# Substitutions in a nanobody directed at a plasmid stabilization protein

The nanobody covers a surface of a Flavobacterium plasmid stabilization protein where helices lie beside an N-terminal strand. Hydrophobic side chains mingle there with positively charged lysines.

Target sequence: MRKAVITDRAKRNIAETLAYLEGNWNKKVQVKFATKLYENIKRITKNPDLFPISSHNKKVRKCVRSKQSSFFYTFSNEKVIILALFDTRQDPNKIKNIK

Starting nanobody: QVQLVESGGGLVQAGDSLRLACAASGILLRFMTVGWFRQAPGKEREYIARIEVYDGTTYYADSVKGRYTISRDNAKNTAYLQMNSLKPEDTANYYCAATWGLGDLVEESDYDYWGQGTQVTVSS

Structure prediction before any mutation:
Amino acid sequence: MRKAVITDRAKRNIAETLAYLEGNWNKKVQVKFATKLYENIKRITKNPDLFPISSHNKKVRKCVRSKQSSFFYTFSNEKVIILALFDTRQDPNKIKNIK
Amino acid sequence: QVQLVESGGGLVQAGDSLRLACAASGILLRFMTVGWFRQAPGKEREYIARIEVYDGTTYYADSVKGRYTISRDNAKNTAYLQMNSLKPEDTANYYCAATWGLGDLVEESDYDYWGQGTQVTVSS
Repeated sequence: MRKAVITDRAKRNIAETLAYLEGNWNKKVQVKFATKLYENIKRITKNPDLFPISSHNKKVRKCVRSKQSSFFYTFSNEKVIILALFDTRQDPNKIKNIK
Repeated sequence: QVQLVESGGGLVQAGDSLRLACAASGILLRFMTVGWFRQAPGKEREYIARIEVYDGTTYYADSVKGRYTISRDNAKNTAYLQMNSLKPEDTANYYCAATWGLGDLVEESDYDYWGQGTQVTVSS
């Protein structure tokens, strides 16, 4: 089974999102976000081809979890690397910068 | 700031049981994979067990399988290592560690945060 490695950028993205959801929504929303995130990461470690290739880089895949949340990853035979996560509830202007 | 603090170590006799605790602050262990490692004098740090983020799946090194049980209490933000049927070769400094990752996390480099260790000594 592959390891799921989370980059420093992705760790910061996750931490910022968890803090934002706790401060601006509630704990239930925060927990649900984290649960679904790790559920998808676990599925990717079992089948890294599960989600589509990114339009800009054939080695990078995009998991669209919800209208508000997506993350990018790449993989090898030994590991899945979570590159970045974006959650639009945190800042609506971040949609403009994601392409 | 993330801190992990182990407790529950001590001197016991062969055949005894001991329960170690790893209390966390600065992060919620429900969002982490927690591992236990040990280091006997003059040896490299050895992976022994982990409990995965999300679903709480547990894994054990062969050297402790069937004798040790890892668990996590999210309400207390604490992980535990129950050690049964202790042997003199289990004597070591025991460390808890935590990481954002998941999967086959059996190496020291897989873990982001570390406790200071608690000594377990098993006499014959």

All structures and binding effects here come from computation, not experiment. Numbering is sequential along each chain, not by an antibody scheme. Each variant is made from, and compared with, the current lead, initially the starting nanobody. Substituted residues always belong to the binder.

## Glu52 to Ala and Val53 to Phe

In CDR2, Glu52 forms a salt bridge with target Lys42, and Val53 packs against target Tyr38. Together, the substitutions push predicted binding downward. Ala52 only grazes Tyr38, Phe53 finds no steady partner, and binder Trp100 loses its backbone hydrogen bond to Tyr38. Either the lost charge pair or the disturbed packing could be responsible.

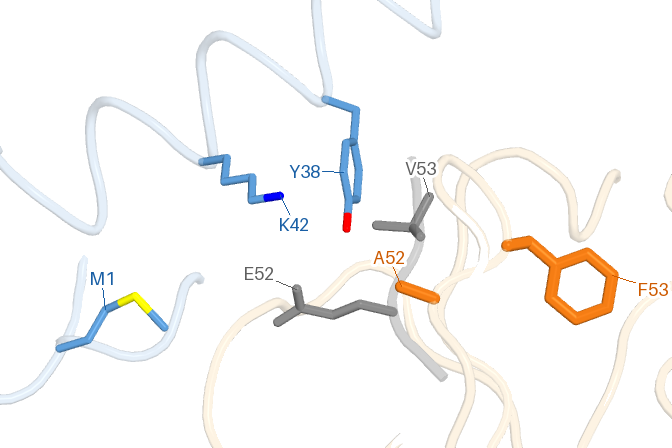
Glu52 to Ala and Val53 to Phe near target Tyr38 and Lys42, with old side chains gray, new ones orange and target residues blue. Only one of the repeated predictions is pictured each time, with dashes for its possible hydrogen bonds; some don't hold up in repeat predictions, and the text doesn't count them.

## Leu105 to Val and Asp110 to Tyr

Both CDR3 residues pack against target Lys3, and Asp110 also forms a salt bridge with it. The variant is predicted to engage the target less strongly than the current lead. Val105 loses steady contact, while Tyr110 packs on Lys3 but cannot balance its charge. Added packing between binder Asp112 and target Lys11 apparently does not compensate.

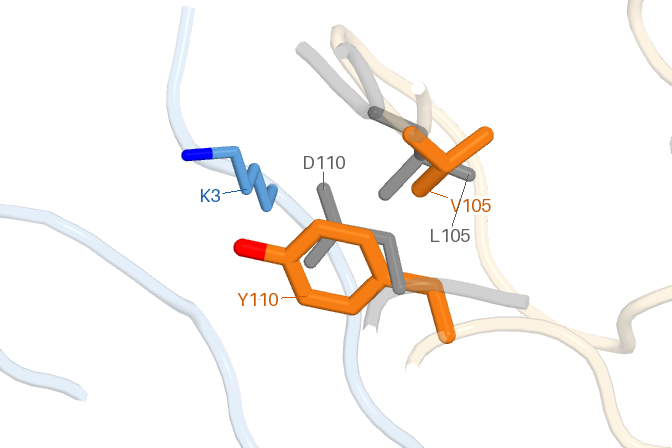
Leu105 to Val and Asp110 to Tyr beside target Lys3.

## Tyr59 to Ala and Leu102 to Arg

Tyr59 in CDR2 brushes target Met1 and Lys42. Leu102 in CDR3 packs against target Ala4 and Ile41, and its backbone hydrogen-bonds to that of Ala4. Should both substitutions be made, predicted recognition deteriorates sharply. No reliable binding pose emerges. A positive charge among hydrophobic neighbors is a plausible cause, though Ala59 may contribute.

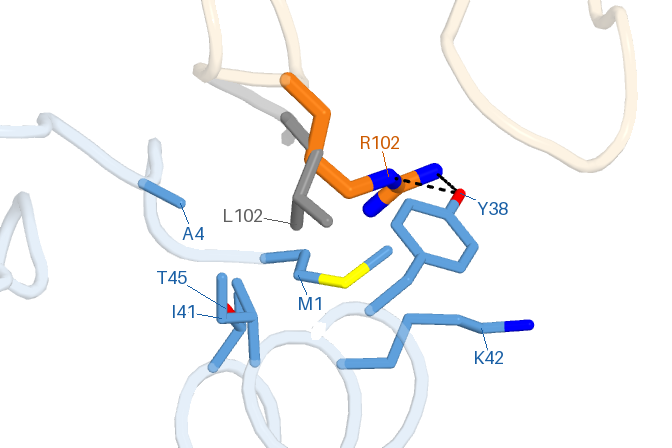
Leu102 to Arg near target Ala4, Tyr38, Ile41 and Lys42.

## Leu102 to Val

This substitution shortens the side chain resting on target Ala4 and Ile41. Predicted association is disfavored relative to the current lead. Val102 keeps those contacts and adds target Tyr38, but the Glu52 salt bridge and Trp100 backbone hydrogen bond disappear from the binder's interface. Valine may seat the loops differently.

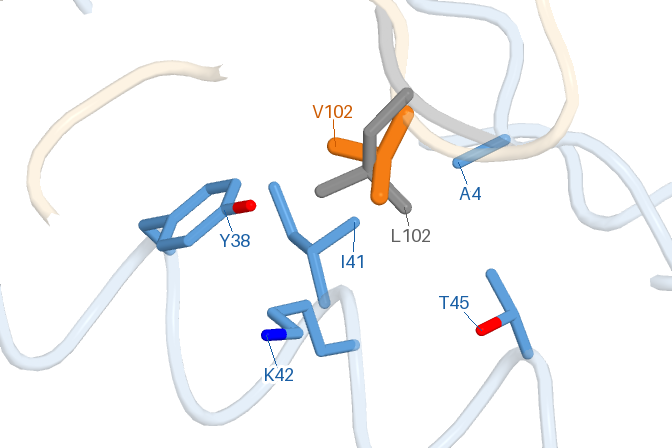
Leu102 to Val among target Ala4, Tyr38 and Ile41.

## Asp55 to Glu

Asp55 in CDR2 forms a salt bridge with target Lys42. Introduce glutamate and the result is a decline in predicted binding. The bridge survives, and binder Phe31 gains packing on target Val31, so the contacts do not explain the loss.

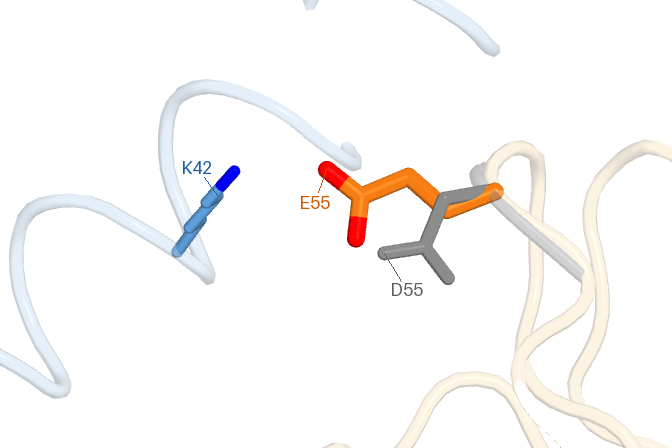
Asp55 to Glu beside target Lys42, with the old binder laid onto the new pose.

## Leu102 to Trp

Here a double ring replaces the leucine touching target Ala4 and Ile41. This pushes predicted binding steeply downward. The model cannot place the binder confidently, suggesting that tryptophan is too bulky for the site.

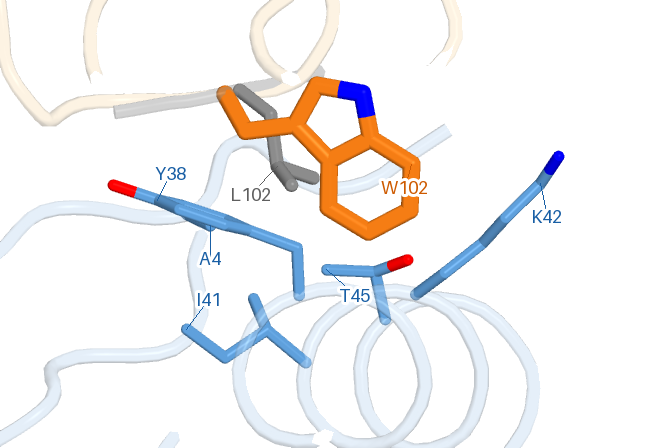
Leu102 to Trp near target Ala4, Tyr38 and Ile41.

## Val53 to Leu and Leu102 to Phe

Val53 rests on target Tyr38, and Leu102 on target Ala4 and Ile41. The modelled variant engages the target less strongly than the current lead. Phe102 retains leucine's contacts and also reaches Tyr38 and Lys42, whereas Leu53 loses steady contact. Either could be at fault, but broader contact evidently does not guarantee a better fit.

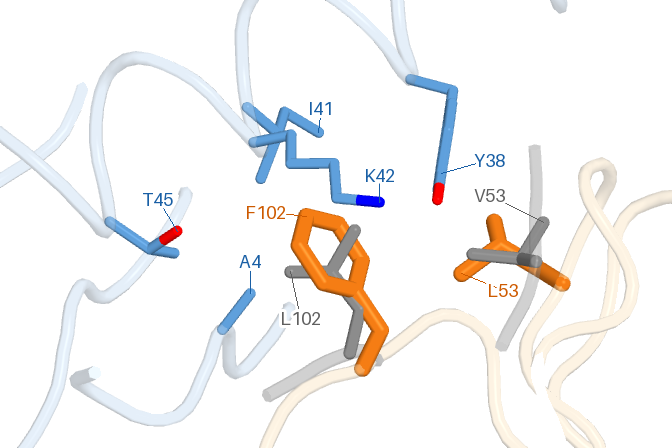
Val53 to Leu and Leu102 to Phe, with target Ala4, Tyr38, Ile41 and Lys42.

## Gly101 to Trp

Gly101 in CDR3 lightly touches target Ala4 and Ile6. Should it become tryptophan, predicted recognition deteriorates severely. No dependable pose remains. Glycine probably lets the loop approach the target strand closely, leaving no room for a large side chain.

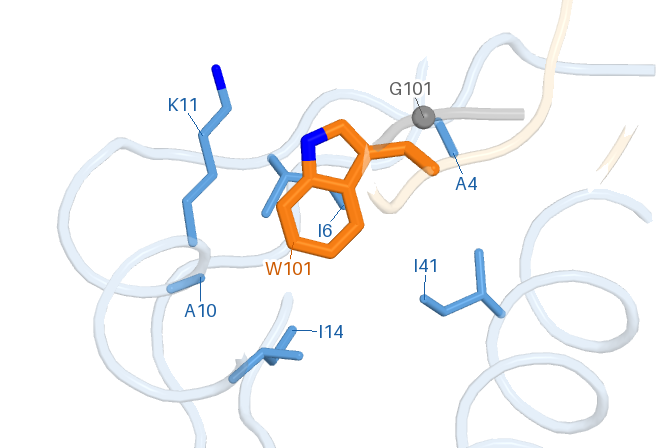
Gly101 to Trp near target Ala4, Ile6 and Ile14.

## Thr99 to Ser and Asp104 to Gly

In CDR3, Thr99 has no steady target contact, and Asp104 skims target Met1, Arg2 and Lys3. For the binder carrying both substitutions, predicted association is favored, and it becomes the current lead. Ser99 also lacks steady contact, and Gly104 only skims Lys3. The contacts offer no explanation, although smaller residues might let the loop settle more easily.

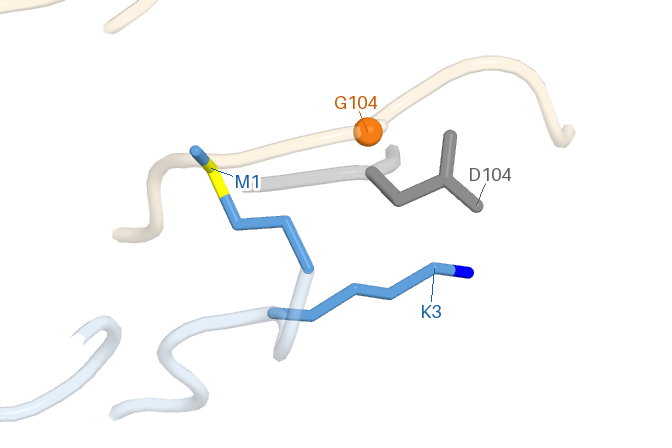
Asp104 to Gly beside target Met1 and Lys3.

## Leu102 to Val and Gly104 to Asp

Leu102 packs on target Ala4 and Ile41, while Gly104 grazes target Lys3. Introduce both substitutions and predicted binding declines. Val102 keeps the backbone hydrogen bond but packs on Tyr38 and Ile41, leaving Ala4. The restored aspartate still only grazes Lys3. Their separate effects are unresolved.

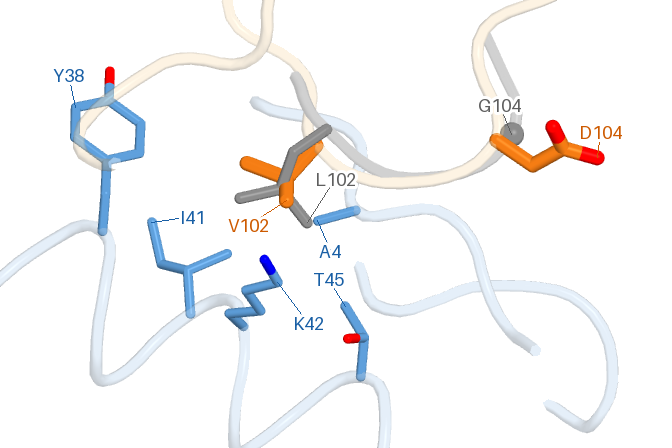
Leu102 to Val and Gly104 to Asp, with target Ala4, Tyr38 and Ile41.

## Leu102 to Val with Gly104 retained

Now only the leucine against target Ala4 and Ile41 changes. This pushes predicted binding downward. Val102 keeps the backbone hydrogen bond without steady packing, consistent with insufficient reach. Valine is thus unfavorable even without Asp104.

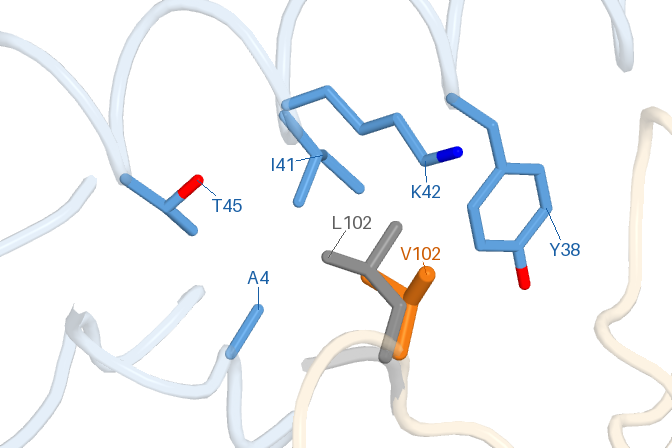
Leu102 to Val near target Ala4, Ile41 and Thr45.

## Tyr54 to Gln

In the current lead, CDR2 residue Tyr54 packs on target Thr35, Tyr38, Glu39 and Lys42. The glutamine variant is predicted to engage the target about as strongly, and Tyr54 stays. Gln54 packs on Tyr38 and hydrogen-bonds to Thr35 and the backbone of target Ala34. These polar contacts may offset the lost ring.

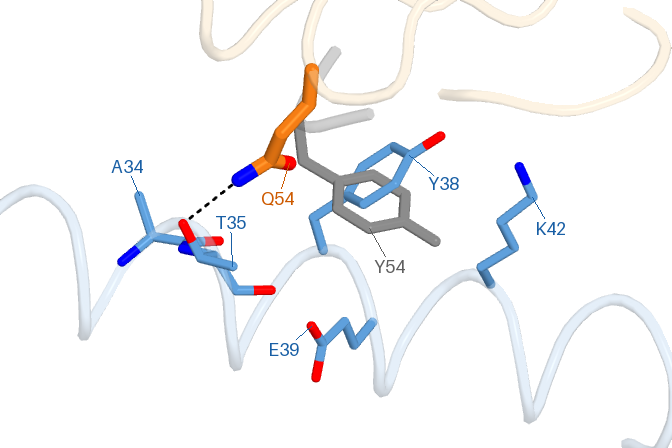
Tyr54 to Gln beside target Ala34, Thr35 and Tyr38.

## Leu102 to Ile and Leu105 to Pro

Leu102 contacts target Ala4 and Ile41, and Leu105 contacts target Lys3. Should both be replaced, predicted recognition deteriorates greatly. The complex has no convincing pose. Isoleucine branches close to the backbone, like valine, and proline restricts backbone rotation, so either might distort the loop.

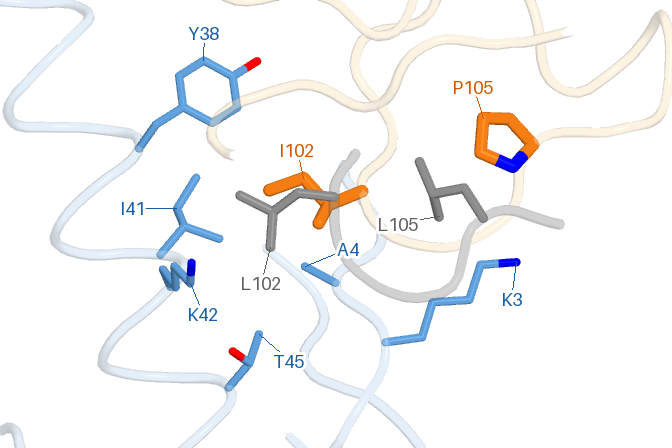
Leu102 to Ile and Leu105 to Pro, with target Lys3, Ala4 and Ile41.

## Gly103 to Asp

Gly103 in CDR3 makes only glancing contact with target Arg2. With aspartate here, predicted association is strongly disfavored. Yet Asp103 packs on target Met1 and Lys42, forms a salt bridge with Lys42 and hydrogen-bonds to Thr45. Binder Phe31 also gains a backbone hydrogen bond to target Tyr38. However, binder Asp55 loses its bridge to Lys42. The new carboxylate may displace an existing partner while straining a turn suited to glycine.

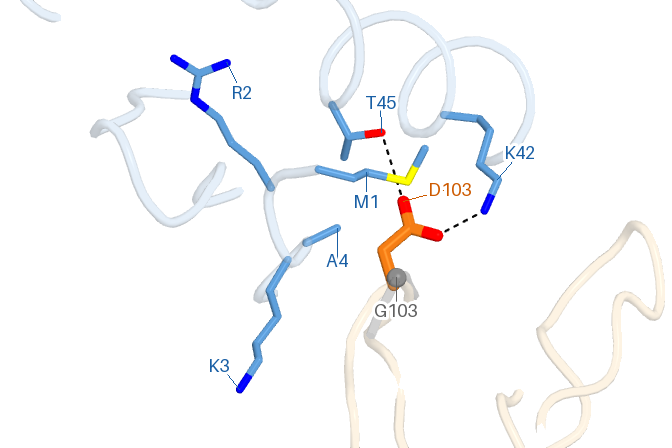
Gly103 to Asp near target Met1, Arg2, Lys42 and Thr45.

## Leu28 to Ile and Leu102 to Gln

Leu28 in CDR1 brushes target Gln30, while Leu102 packs on target Ala4 and Ile41. Introduce the pair and predicted binding falls steeply. No trustworthy pose is found. Burying a polar amide at 102 seems the likelier problem, but Ile28 is not tested alone.

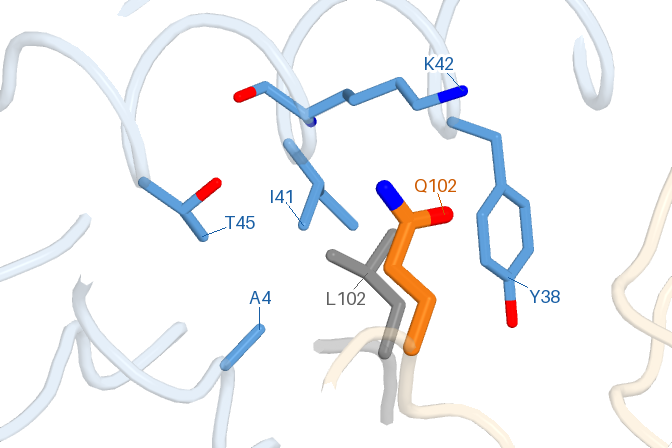
Leu102 to Gln near target Ala4, Tyr38 and Ile41.

## Asp110 to Ser and Asp112 to Glu

These CDR3 aspartates form salt bridges with target Lys3 and Lys11, respectively. The substitutions push predicted binding downward. Glu112 keeps its bridge and adds packing, but Ser110 offers Lys3 only a hydrogen bond, and binder Leu102 loses contact with target Ile41. Both variants lacking Asp110 suggest that its charge matters, though neither isolates it.

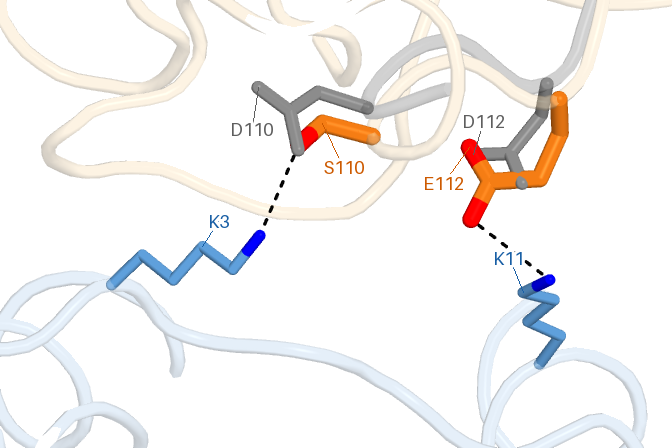
Asp110 to Ser and Asp112 to Glu beside target Lys3 and Lys11.

## Tyr54 to Ile

Tyr54 lies across target Thr35, Tyr38, Glu39 and Lys42. The isoleucine variant is predicted to engage the target more strongly and becomes the current lead. Ile54 packs on target Ala34, Thr35 and Tyr38, and binder Gly104 gains a backbone hydrogen bond with the backbone of target Arg2. A compact hydrophobic side chain may fit this helix face more snugly than either tyrosine or glutamine.

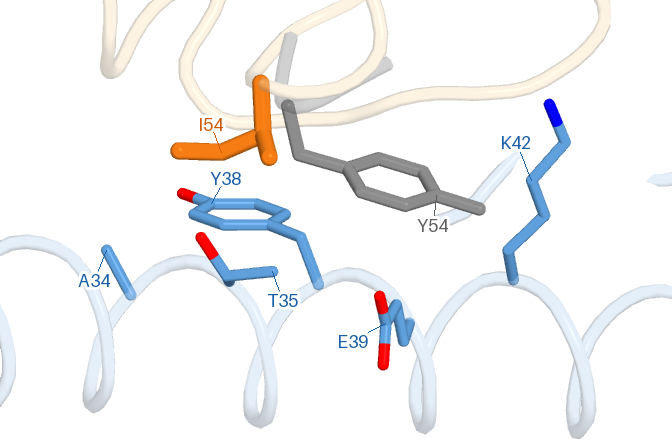
Tyr54 to Ile beside target Ala34, Thr35 and Tyr38.

## Leu102 to Val with Ile54 present

Leu102 now packs on target Ala4, Tyr38, Ile41 and Lys42. Should it become valine, predicted recognition deteriorates. Val102 keeps its backbone hydrogen bond but loses packing on Ala4 and Ile41, and the bond between binder Gly104 and target Arg2 disappears. Leucine's reach appears to help seat the loop.

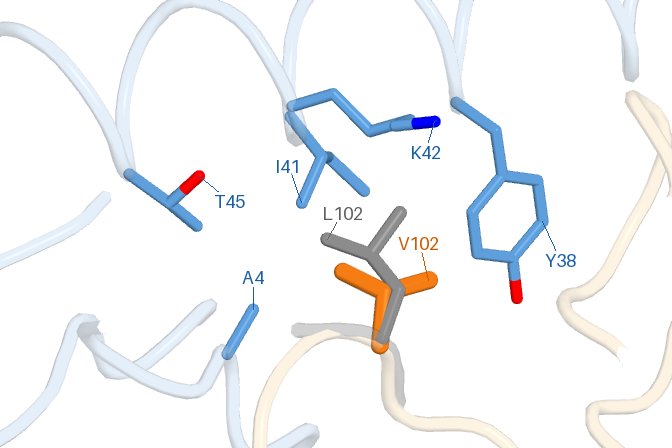
Leu102 to Val among target Ala4, Tyr38, Ile41 and Lys42.

## What this target asks of a binder

The best design carries Tyr54 to Ile, Thr99 to Ser and Asp104 to Gly. Its interface is modelled with confidence, and its predicted binding is far better than that of the starting nanobody.

Final nanobody: QVQLVESGGGLVQAGDSLRLACAASGILLRFMTVGWFRQAPGKEREYIARIEVIDGTTYYADSVKGRYTISRDNAKNTAYLQMNSLKPEDTANYYCAASWGLGGLVEESDYDYWGQGTQVTVSS

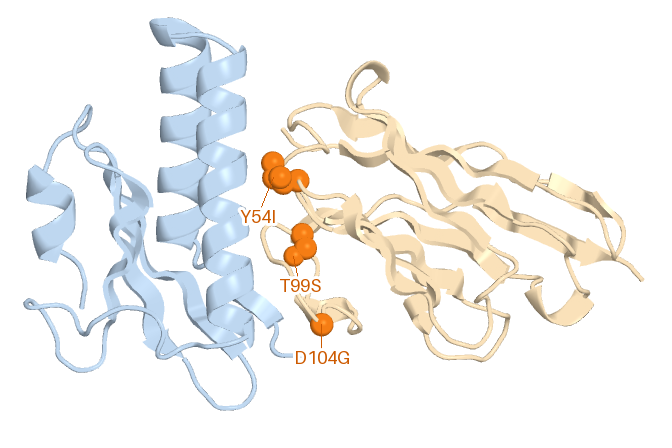
The final complex, with the target pale blue, the binder pale orange and side chains that differ from the start as orange spheres.

The predictions favor a closely fitted hydrophobic center. Binder Leu102 packs among target Ala4, Tyr38, Ile41 and Lys42, and every variant replacing it fares worse. Compact Val53 and Ile54 cover the helix around target Tyr38, while Leu105 rests on target Lys3. Binder Trp100 packs on target Ile6, Lys11, Ile14 and Ala15, and binder Phe31 on Leu18, Gln30 and Ala34, although neither is varied.

Around this center, the predictions favor acidic partners for the target's lysines: Glu52 and Asp55 for Lys42, Asp110 for Lys3, and Asp112 for Lys11. They also favor glycines at binder positions 101 and 103, and Ser99 with Gly104 as a pair, in a loop that hydrogen-bonds to the target backbone at Arg2 and Ala4. They disfavor bulk at 101, changes of size or polarity at 102, lengthening Asp55, and an extra carboxylate at 103 competing for Lys42.